# Fitting a nanobody to a DOMON-like domain

The target is a DOMON-like domain-containing protein from Synechococcales, possibly one domain of a longer chain. The site spans several beta strands and their neighbouring loops.

Target sequence: MGRHPVMVRQVCPLIPFDHAQCPAVFATAEFVWTEDAALELSFSLGPKLAESCVDGLLFNSTKEENTSQRQDNLWKHTCFEAFLARPGDEGYWEVNIAPNGDWNLYQFSSYRTGGMAEPLAEPPEVHFSFERVGCRCTIQIPLQPWWPHAEIPEIALSMVLEDRSKCLSYWALSHPADKPDFHDRRGFLRW

Starting nanobody: QVQLVESGGGMVQPGGSLRLSCAASGFTFSRAVMAWVRRAPGKGPEWVSTIGAISGTAYYADSVKGRFTISRDNAKNTLYLQMNSLKPEDTALYYCARSAGGVIVDTVEGFKYWGQGTQVTVSS

The two are predicted to dock like this:
């Protein structure tokens, strides 16, 4: 499959909602948009301190058979997320990806309204790997036919990280609300 | 039913090249994550390379990086492995494999469907 020229490439830090009670990691997200409406995401974690590492976090392995299942409630564990909205529309889609390749895609008609599984969604391709001192999750999201326009989405990128104590932390481009709320449209990037 | 048929193996001298092909049927090839796995004489299977369906991103075992190139032709439902700079340790039965689901897999345990294999022999 040939790839059209990159229209947008952006690397963004993800910040924790609660800086005082979060893992000691740096988190970044990258997205790439091409003319053929392909969406590539990359989430990276690295330690903030020389002695620390990401092994204090819980991940699912992606090396097992049948680890690419469409599942609800992935955000109850470590989960990579993207939100896509057409400019000017109140509706949006939420993409959830677990490190083991489990996934879901929801369509909302407006802020937290609807949230039904998108029937036209196709499974993403997921590559999760540990690196020397961190980890990386690269995701290829098929957009056709549920995103039929070549229009660049308004996009939010986020993740939920579960630690060994089963505590969750919430990481996003920004946190405009006074509680963790990845659905807040004020946190979406616009082009 | 899933069918994977490898071809293109043979005998070649060290430093030589071969191109393996895998004809696929019984599934939507253009949406499948595909791989090559090999088994050397007297050894267990070893992952060689995986190629994604959406972007065509390729991944390689360290032992073959820079020498082997995996590719696919979705119009022909065919997977390829171009093998250059072949070494005696590349001697093996090479299998075409399909991953379960959309996960990029770099171990043999992640592959559900295998072909019958094509023999590659590298010797003087």
């Amino acid at each position: 499959m040939g790839r059209h020229p990159v229209m947008v490439r952006q690397v963004c830090p993800l910040i924790p909602f609660d800086h005082a009670q979060c893992p000691a990691v740096f988190a970044t997200a990258e997205f790439v948009w091409t003319e053929d409406a392909a969406l590539e995401l990359s989430f990276s974690l690295g330690p903030k301190l020389a002695e620390s590492c990401v092994d204090g976090l819980l991940f699912n392995s992606t090396k097992e058979e049948n680890t690419s299942q469409r599942q609800d409630n992935l955000w109850k564990h470590t989960c990579f997320e993207a939100f896509l909205a057409r400019p000017g529309d109140e509706g949006y889609w939420e993409v959830n990806i677990a490190p083991n390749g489990d996934w879901n895609l929801y369509q909302f008609s407006s802020y937290r309204t609807g949230g039904m599984a998108e029937p036209l969604a196709e499974p993403p391709e997921v590559h999760f790997s540990f690196e020397r001192v961190g980890c990386r999750c690269t995701i290829q999201i098929p957009l056709q036919p549920w995103w039929p326009h070549a229009e660049i989405p308004e996009i939010a990128l986020s993740m939920v990280l579960e630690d060994r104590s089963k505590c969750l932390s919430y990481w996003a481009l920004s946190h405009p609300a006074d509680k963790p709320d990845f659905h807040d449209r004020r946190g979406f990037l616009r082009w | 039913q899933v069918q994977l048929v490898e071809s293109g193996g043979g005998m070649v001298q060290p430093g030589g090249s071969l191109r393996l092909s895998c004809a696929a049927s019984g599934f939507t090839f253009s949406r499948a994550v595909m791989a090559w796995v090999r088994r050397a004489p007297g050894k267990g299977p070893e992952w060689v390379s995986t190629i994604g369906a959406i972007s065509g991103t390729a991944y390689y075992a360290d032992s073959v990086k820079g020498r082997f190139t995996i590719s696919r032709d979705n119009a022909k439902n065919t997977l390829y492995l171009q093998m250059n700079s072949l070494k005696p340790e590349d001697t093996a039965l090479y299998y075409c494999a399909r991953s379960a689901g959309g996960v990029i897999v770099d171990t043999v345990e992640g592959f559900k469907y295998w072909g019958q294999g094509t023999q590659v022999t590298v010797s003087s």

All structures and outcomes here are computed predictions, plausible but never checked by measurement. Numbering runs sequentially along each chain, without an antibody scheme.

At the outset, all three binding loops reach the target's Glu122 to His127 stretch. CDR1 forms a salt bridge from Arg31 to target Glu122, CDR2 gathers around target Glu125, and CDR3 pairs backbones with target Val126. Each step modifies the incumbent, the best design so far.

## Along the target's Glu125 strand

What does G102W/I104M do, given that both original residues make backbone hydrogen bonds with target Val126, while Gly102 also bonds to target Ser68 and Ile104 rests on target Val126 and His127? Predicted affinity decreases, and no reliable pose emerges. The backbone pairing may be disturbed, but neither substitution can be singled out.

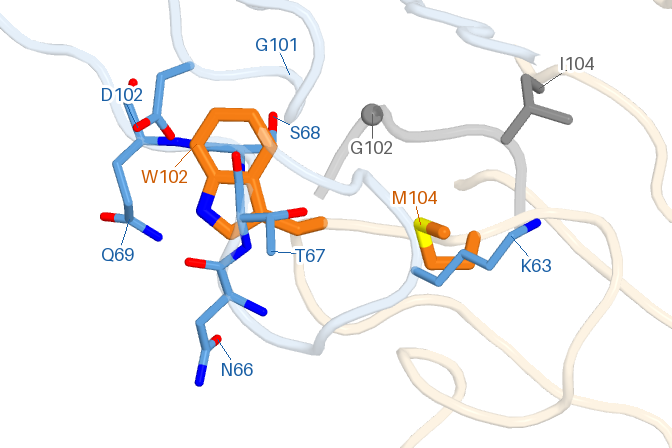
G102W/I104M is laid onto the earlier pose, with old side chains gray, new ones orange and target residues, including Thr67 and Ser68, blue. Throughout, dashed lines are the polar contacts of just the one model drawn; a bond that most other predictions lack is treated as absent in the text.

Binder Gly52 only grazes target Glu125, so how does G52R fare? It is inferior by the score. The complex cannot be modelled with confidence; perhaps a lack of room outweighs any attraction between opposite charges.

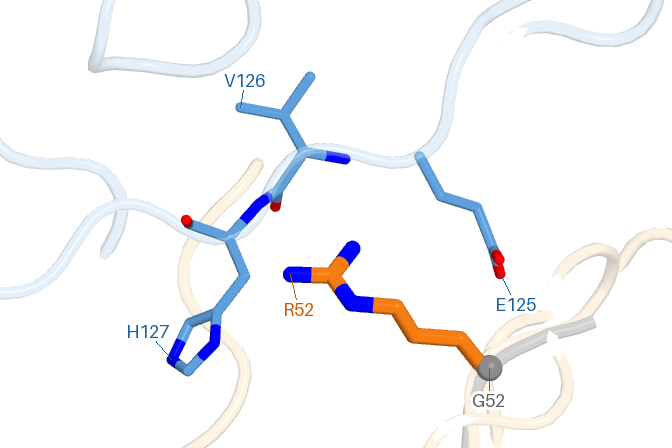
G52R is overlaid on the earlier pose beside target Glu125, Val126 and His127.

What about A53L/D106I, where Ala53 bonds through its backbone to target Glu125 and Asp106 has no lasting partner? The pair is expected to reduce affinity. Leucine might crowd the glutamate, but with two substitutions and an uncertain pose, the cause stays open.

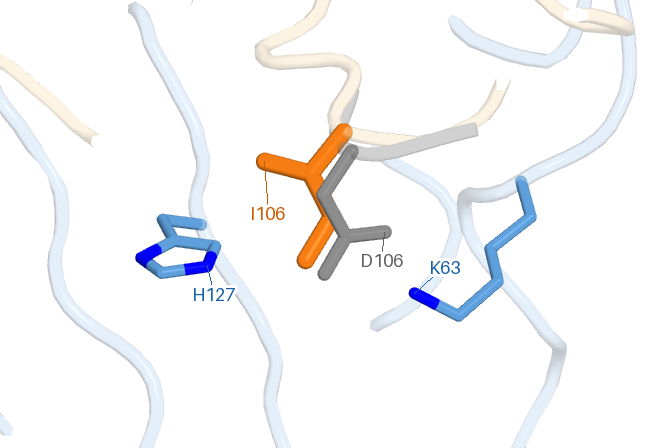
D106I is placed on the earlier pose near target Lys63 and His127.

Binder Tyr59 lies against target His127; what follows from Y59K? Predicted affinity falls, leaving the starting design as the incumbent. No dependable pose is found, and a flexible lysine plausibly supports the histidine less well than a flat ring.

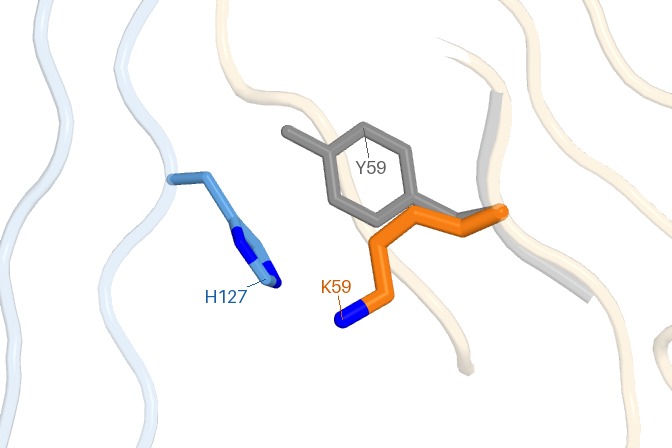
Y59K is shown with target His127.

## CDR2 and the surface around target Gln140

How does S55L change things, when Ser55 touches only target Gln140? Predicted affinity increases greatly, and this design becomes the incumbent. Leu55 spreads across target Arg3, Ala38, Glu40 and Gln140. Elsewhere, binder Thr57 and Asp106 gain hydrogen bonds to target Gln140 and His127 respectively, and binder Ile104 meets target Glu125. Even charged side chains have nonpolar stems, and leucine probably covers these along with the alanine, steadying the wider interface.

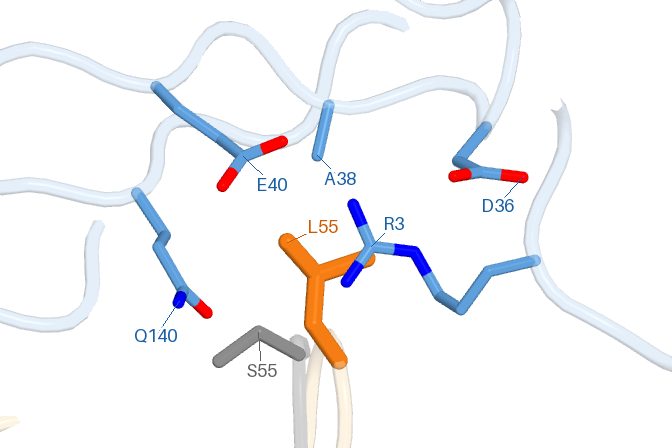
S55L is shown among target Arg3, Asp36, Ala38, Glu40 and Gln140.

With Leu55 on that patch and binder Thr107 just brushing target Lys63, what comes of L55T/T107E? The variant is far inferior by the score and has no convincing pose. Shorter, polar threonine probably covers less of the patch, though the new glutamate may share the blame.

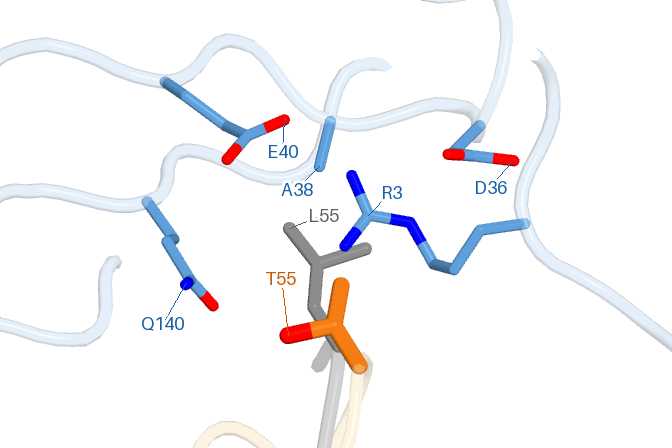
L55T is set onto the earlier pose by target Arg3, Ala38, Glu40 and Gln140.

Binder Thr57 hydrogen-bonds to target Gln140; what does T57R bring? Predicted affinity is about unchanged, so the incumbent keeps threonine. Arg57 forms a salt bridge with target Glu40, but binder Leu55 loses touch with target Arg3, and the gains and losses may cancel.

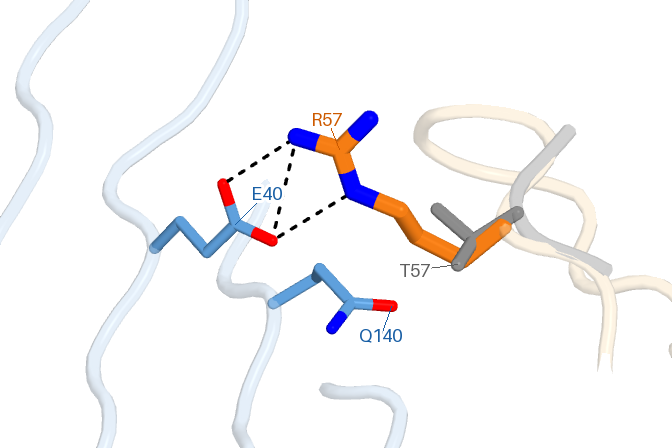
T57R appears with target Glu40 and Gln140.

What happens with I54N, given that Ile54 lies against target Pro124, Glu125, Gln140 and Pro142 and bonds through its backbone to that glutamate? This step is expected to reduce affinity sharply. No reliable pose remains, likely because a polar amide is a poor replacement for hydrocarbon beside two proline rings.

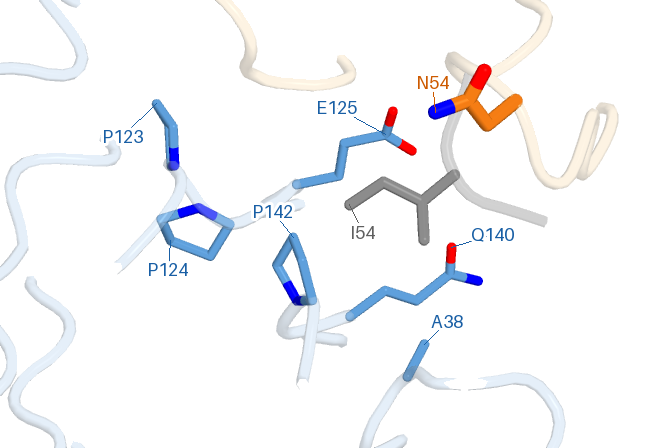
I54N is overlaid on the earlier pose among target Pro124, Glu125, Gln140 and Pro142.

## CDR3 beside target Ser68

The binder's Gly101 scarcely reaches target Ser68, so what is the effect of G101I? Predicted affinity drops steeply, and the binder's placement becomes uncertain. The contacts do not explain this, though the loop may need glycine's flexibility or small size.

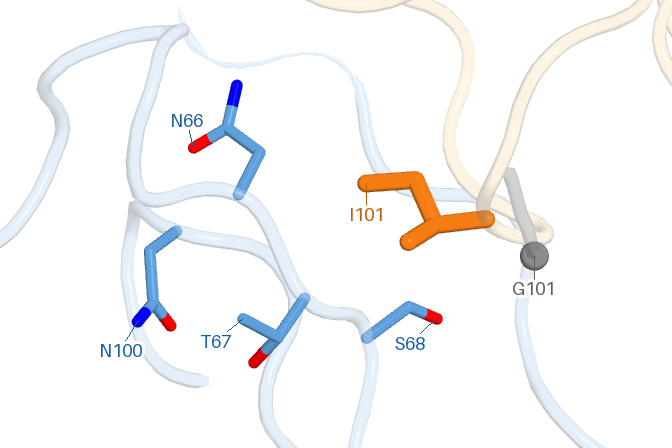
G101I is laid onto the earlier pose near target Asn66, Thr67, Ser68 and Asn100.

How does G102R/V105Y compare, with Gly102 bonded to target Ser68 and Val126, and Val105 lacking a steady partner? It is superior by the score, and both substitutions join the incumbent. Arg102 keeps those backbone bonds, adds a hydrogen bond to the backbone of target Pro123, and lies along target Pro123 and Glu125. Tyr105 merely skims target Glu64 and Thr67, while binder Ile104 leaves target Glu125. The contacts suggest that arginine's reach matters more, but no variant isolates it.

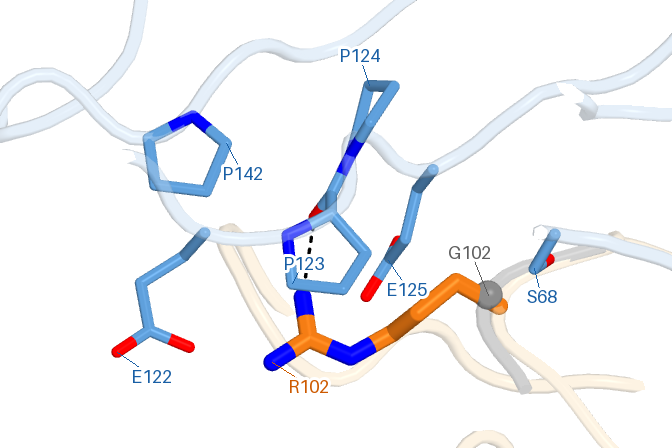
G102R is shown with target Ser68, Glu122, Pro123 and Glu125.

## Back at target Glu125

Where the backbone of binder Ala53 bonds to target Glu125, what does A53D do? It is expected to reduce affinity greatly. Asp53 puts a negative charge near that glutamate, and repulsion probably drives the accompanying shift in pose. Binder Leu55 and Thr57 now bond to target Glu125, but the binder loses its Arg31 salt bridge, Val33's contact with target Glu125 and Ile54's with target Gln140.

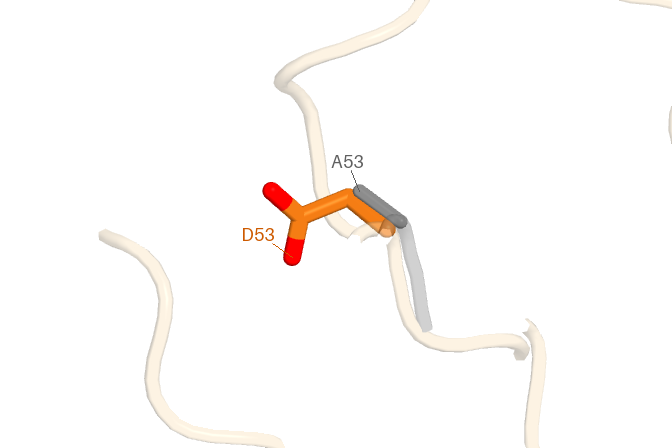
A53D is shown with the old binder laid onto the new pose, and no target residue near enough to draw.

And what of G52S, at the glycine that lightly touches target Glu125? Predicted affinity decreases, so glycine stays. Ser52 and the backbone of binder Leu55 gain hydrogen bonds to target Gln140, while binder Ile54 and Arg102 gain packing against target Pro124 and Ser68 respectively. These additions do not explain the decline; perhaps even a small side chain strains the loop.

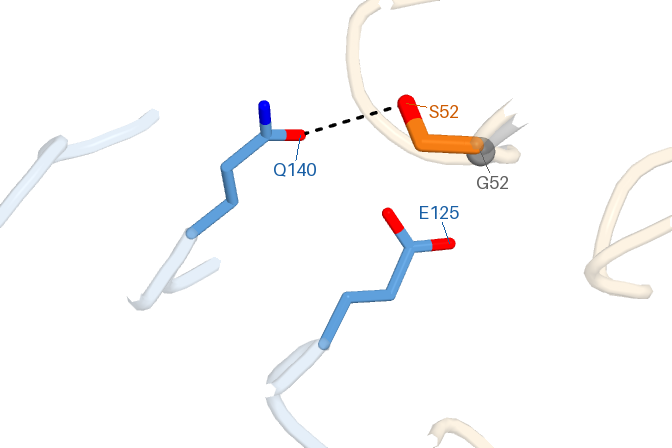
G52S appears beside target Glu125 and Gln140.

## Across the CDR3 and CDR2 footprints

Binder Val103 rests on target Thr67; how does V103Y fare? It is expected to enhance affinity and is carried forward. Tyr103 hydrogen-bonds to the backbones of target Pro99 and Phe128 and lies against target Asn100, Gly101 and Val126. Binder Ile54 and Ile104 pick up target Pro124 and Glu125 respectively. In exchange, binder Thr57 loses its bond to target Gln140, and binder Arg102 its backbone bonds to target Ser68 and Val126. A broad ring with an anchoring hydroxyl apparently outweighs those losses.

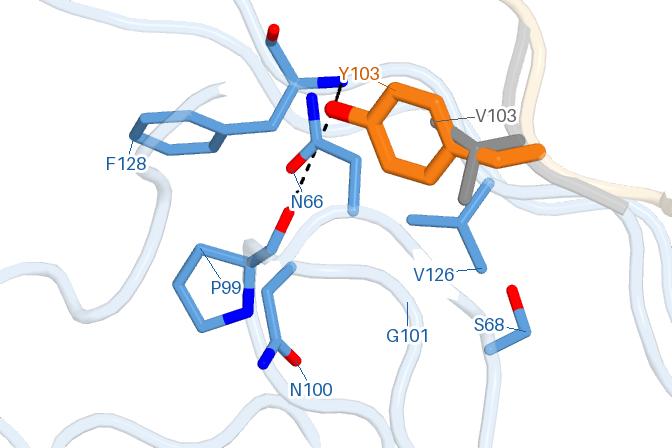
V103Y is shown among target Pro99, Asn100, Gly101, Val126 and Phe128.

With binder Gly52 still at the fringe of target Glu125, what results from G52K? The design is far inferior by the score, with no trustworthy pose. Together with the arginine and serine results, this suggests that the position needs glycine's compactness or backbone freedom.

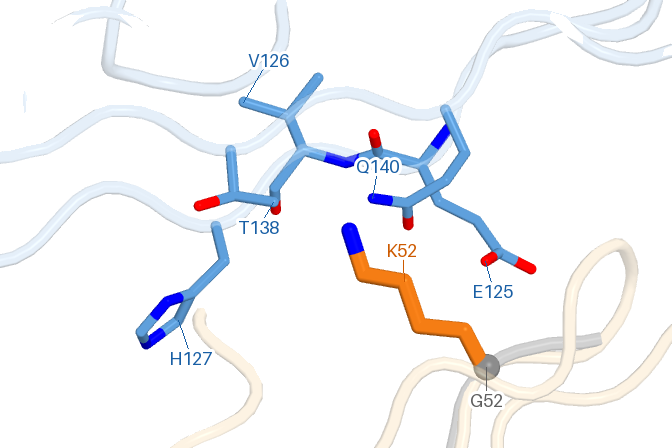
G52K is placed on the earlier pose near target Glu125, His127, Thr138 and Gln140.

What does L55N/Y59R do, when Leu55 covers target Arg3, Asp36, Ala38, Glu40 and Gln140, and Tyr59 leans on target His127? Predicted affinity decreases, and the incumbent stands. Asn55 touches target Arg3 and hydrogen-bonds to target Glu40 and Gln140, while Arg59 both contacts and bonds to target His127. Among other shifts, binder Arg102 gains a salt bridge to target Glu125, but binder Tyr103 and Asp106 lose their bonds to target Pro99 and His127 respectively. The new polar contacts may not repay the lost packing and the cost of shedding water, though the two substitutions cannot be separated.

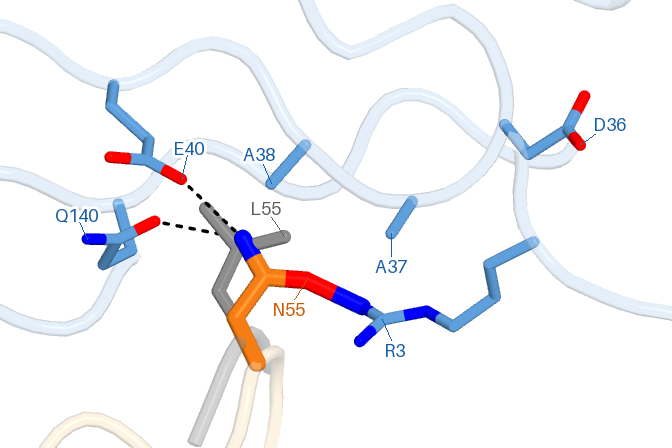
L55N is shown with target Arg3, Asp36, Ala38, Glu40 and Gln140.

## The whole interface

The best design carries S55L/G102R/V103Y/V105Y. It is far superior to the start by the score, and its interface is modelled with confidence.

Final sequence: QVQLVESGGGMVQPGGSLRLSCAASGFTFSRAVMAWVRRAPGKGPEWVSTIGAILGTAYYADSVKGRFTISRDNAKNTLYLQMNSLKPEDTALYYCARSAGRYIYDTVEGFKYWGQGTQVTVSS

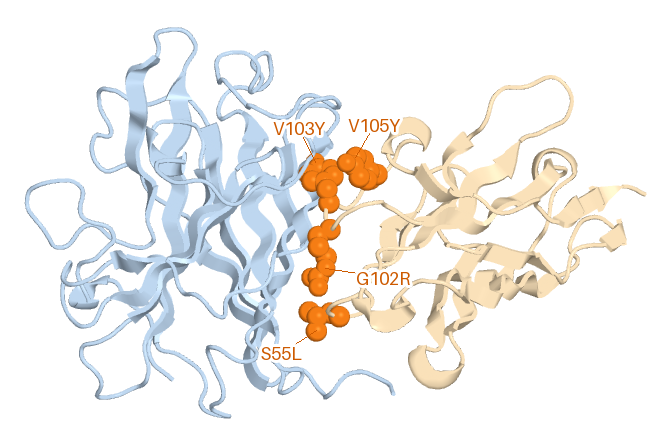
The final complex shows the target in pale blue and the binder in pale orange, with the S55L/G102R/V103Y/V105Y side chains as orange spheres.

In CDR2, the predictions favor nonpolar packing: Ile54 against the target's prolines, Leu55 across the patch around target Ala38, and the Tyr59 ring on target His127. In CDR1, the favored design retains positive Arg31 opposite target Glu122 and compact Val33 beside target Glu125.

In CDR3, they favor side chains that both pack and reach the target's backbone, most clearly Tyr103. Arg102 and Tyr105, supported only as a pair, end up bonded to the backbones of target Pro123 and Asn66 respectively. Binder Ile104 maintains the pairing with target Val126, and binder Asp106 bonds to target His127.

The predictions argue against replacing binder Gly52 or Gly101, placing an acid at binder position 53, or making position 54, and probably 55, polar. On this surface, an extra hydrogen bond or salt bridge does not by itself promise higher predicted affinity.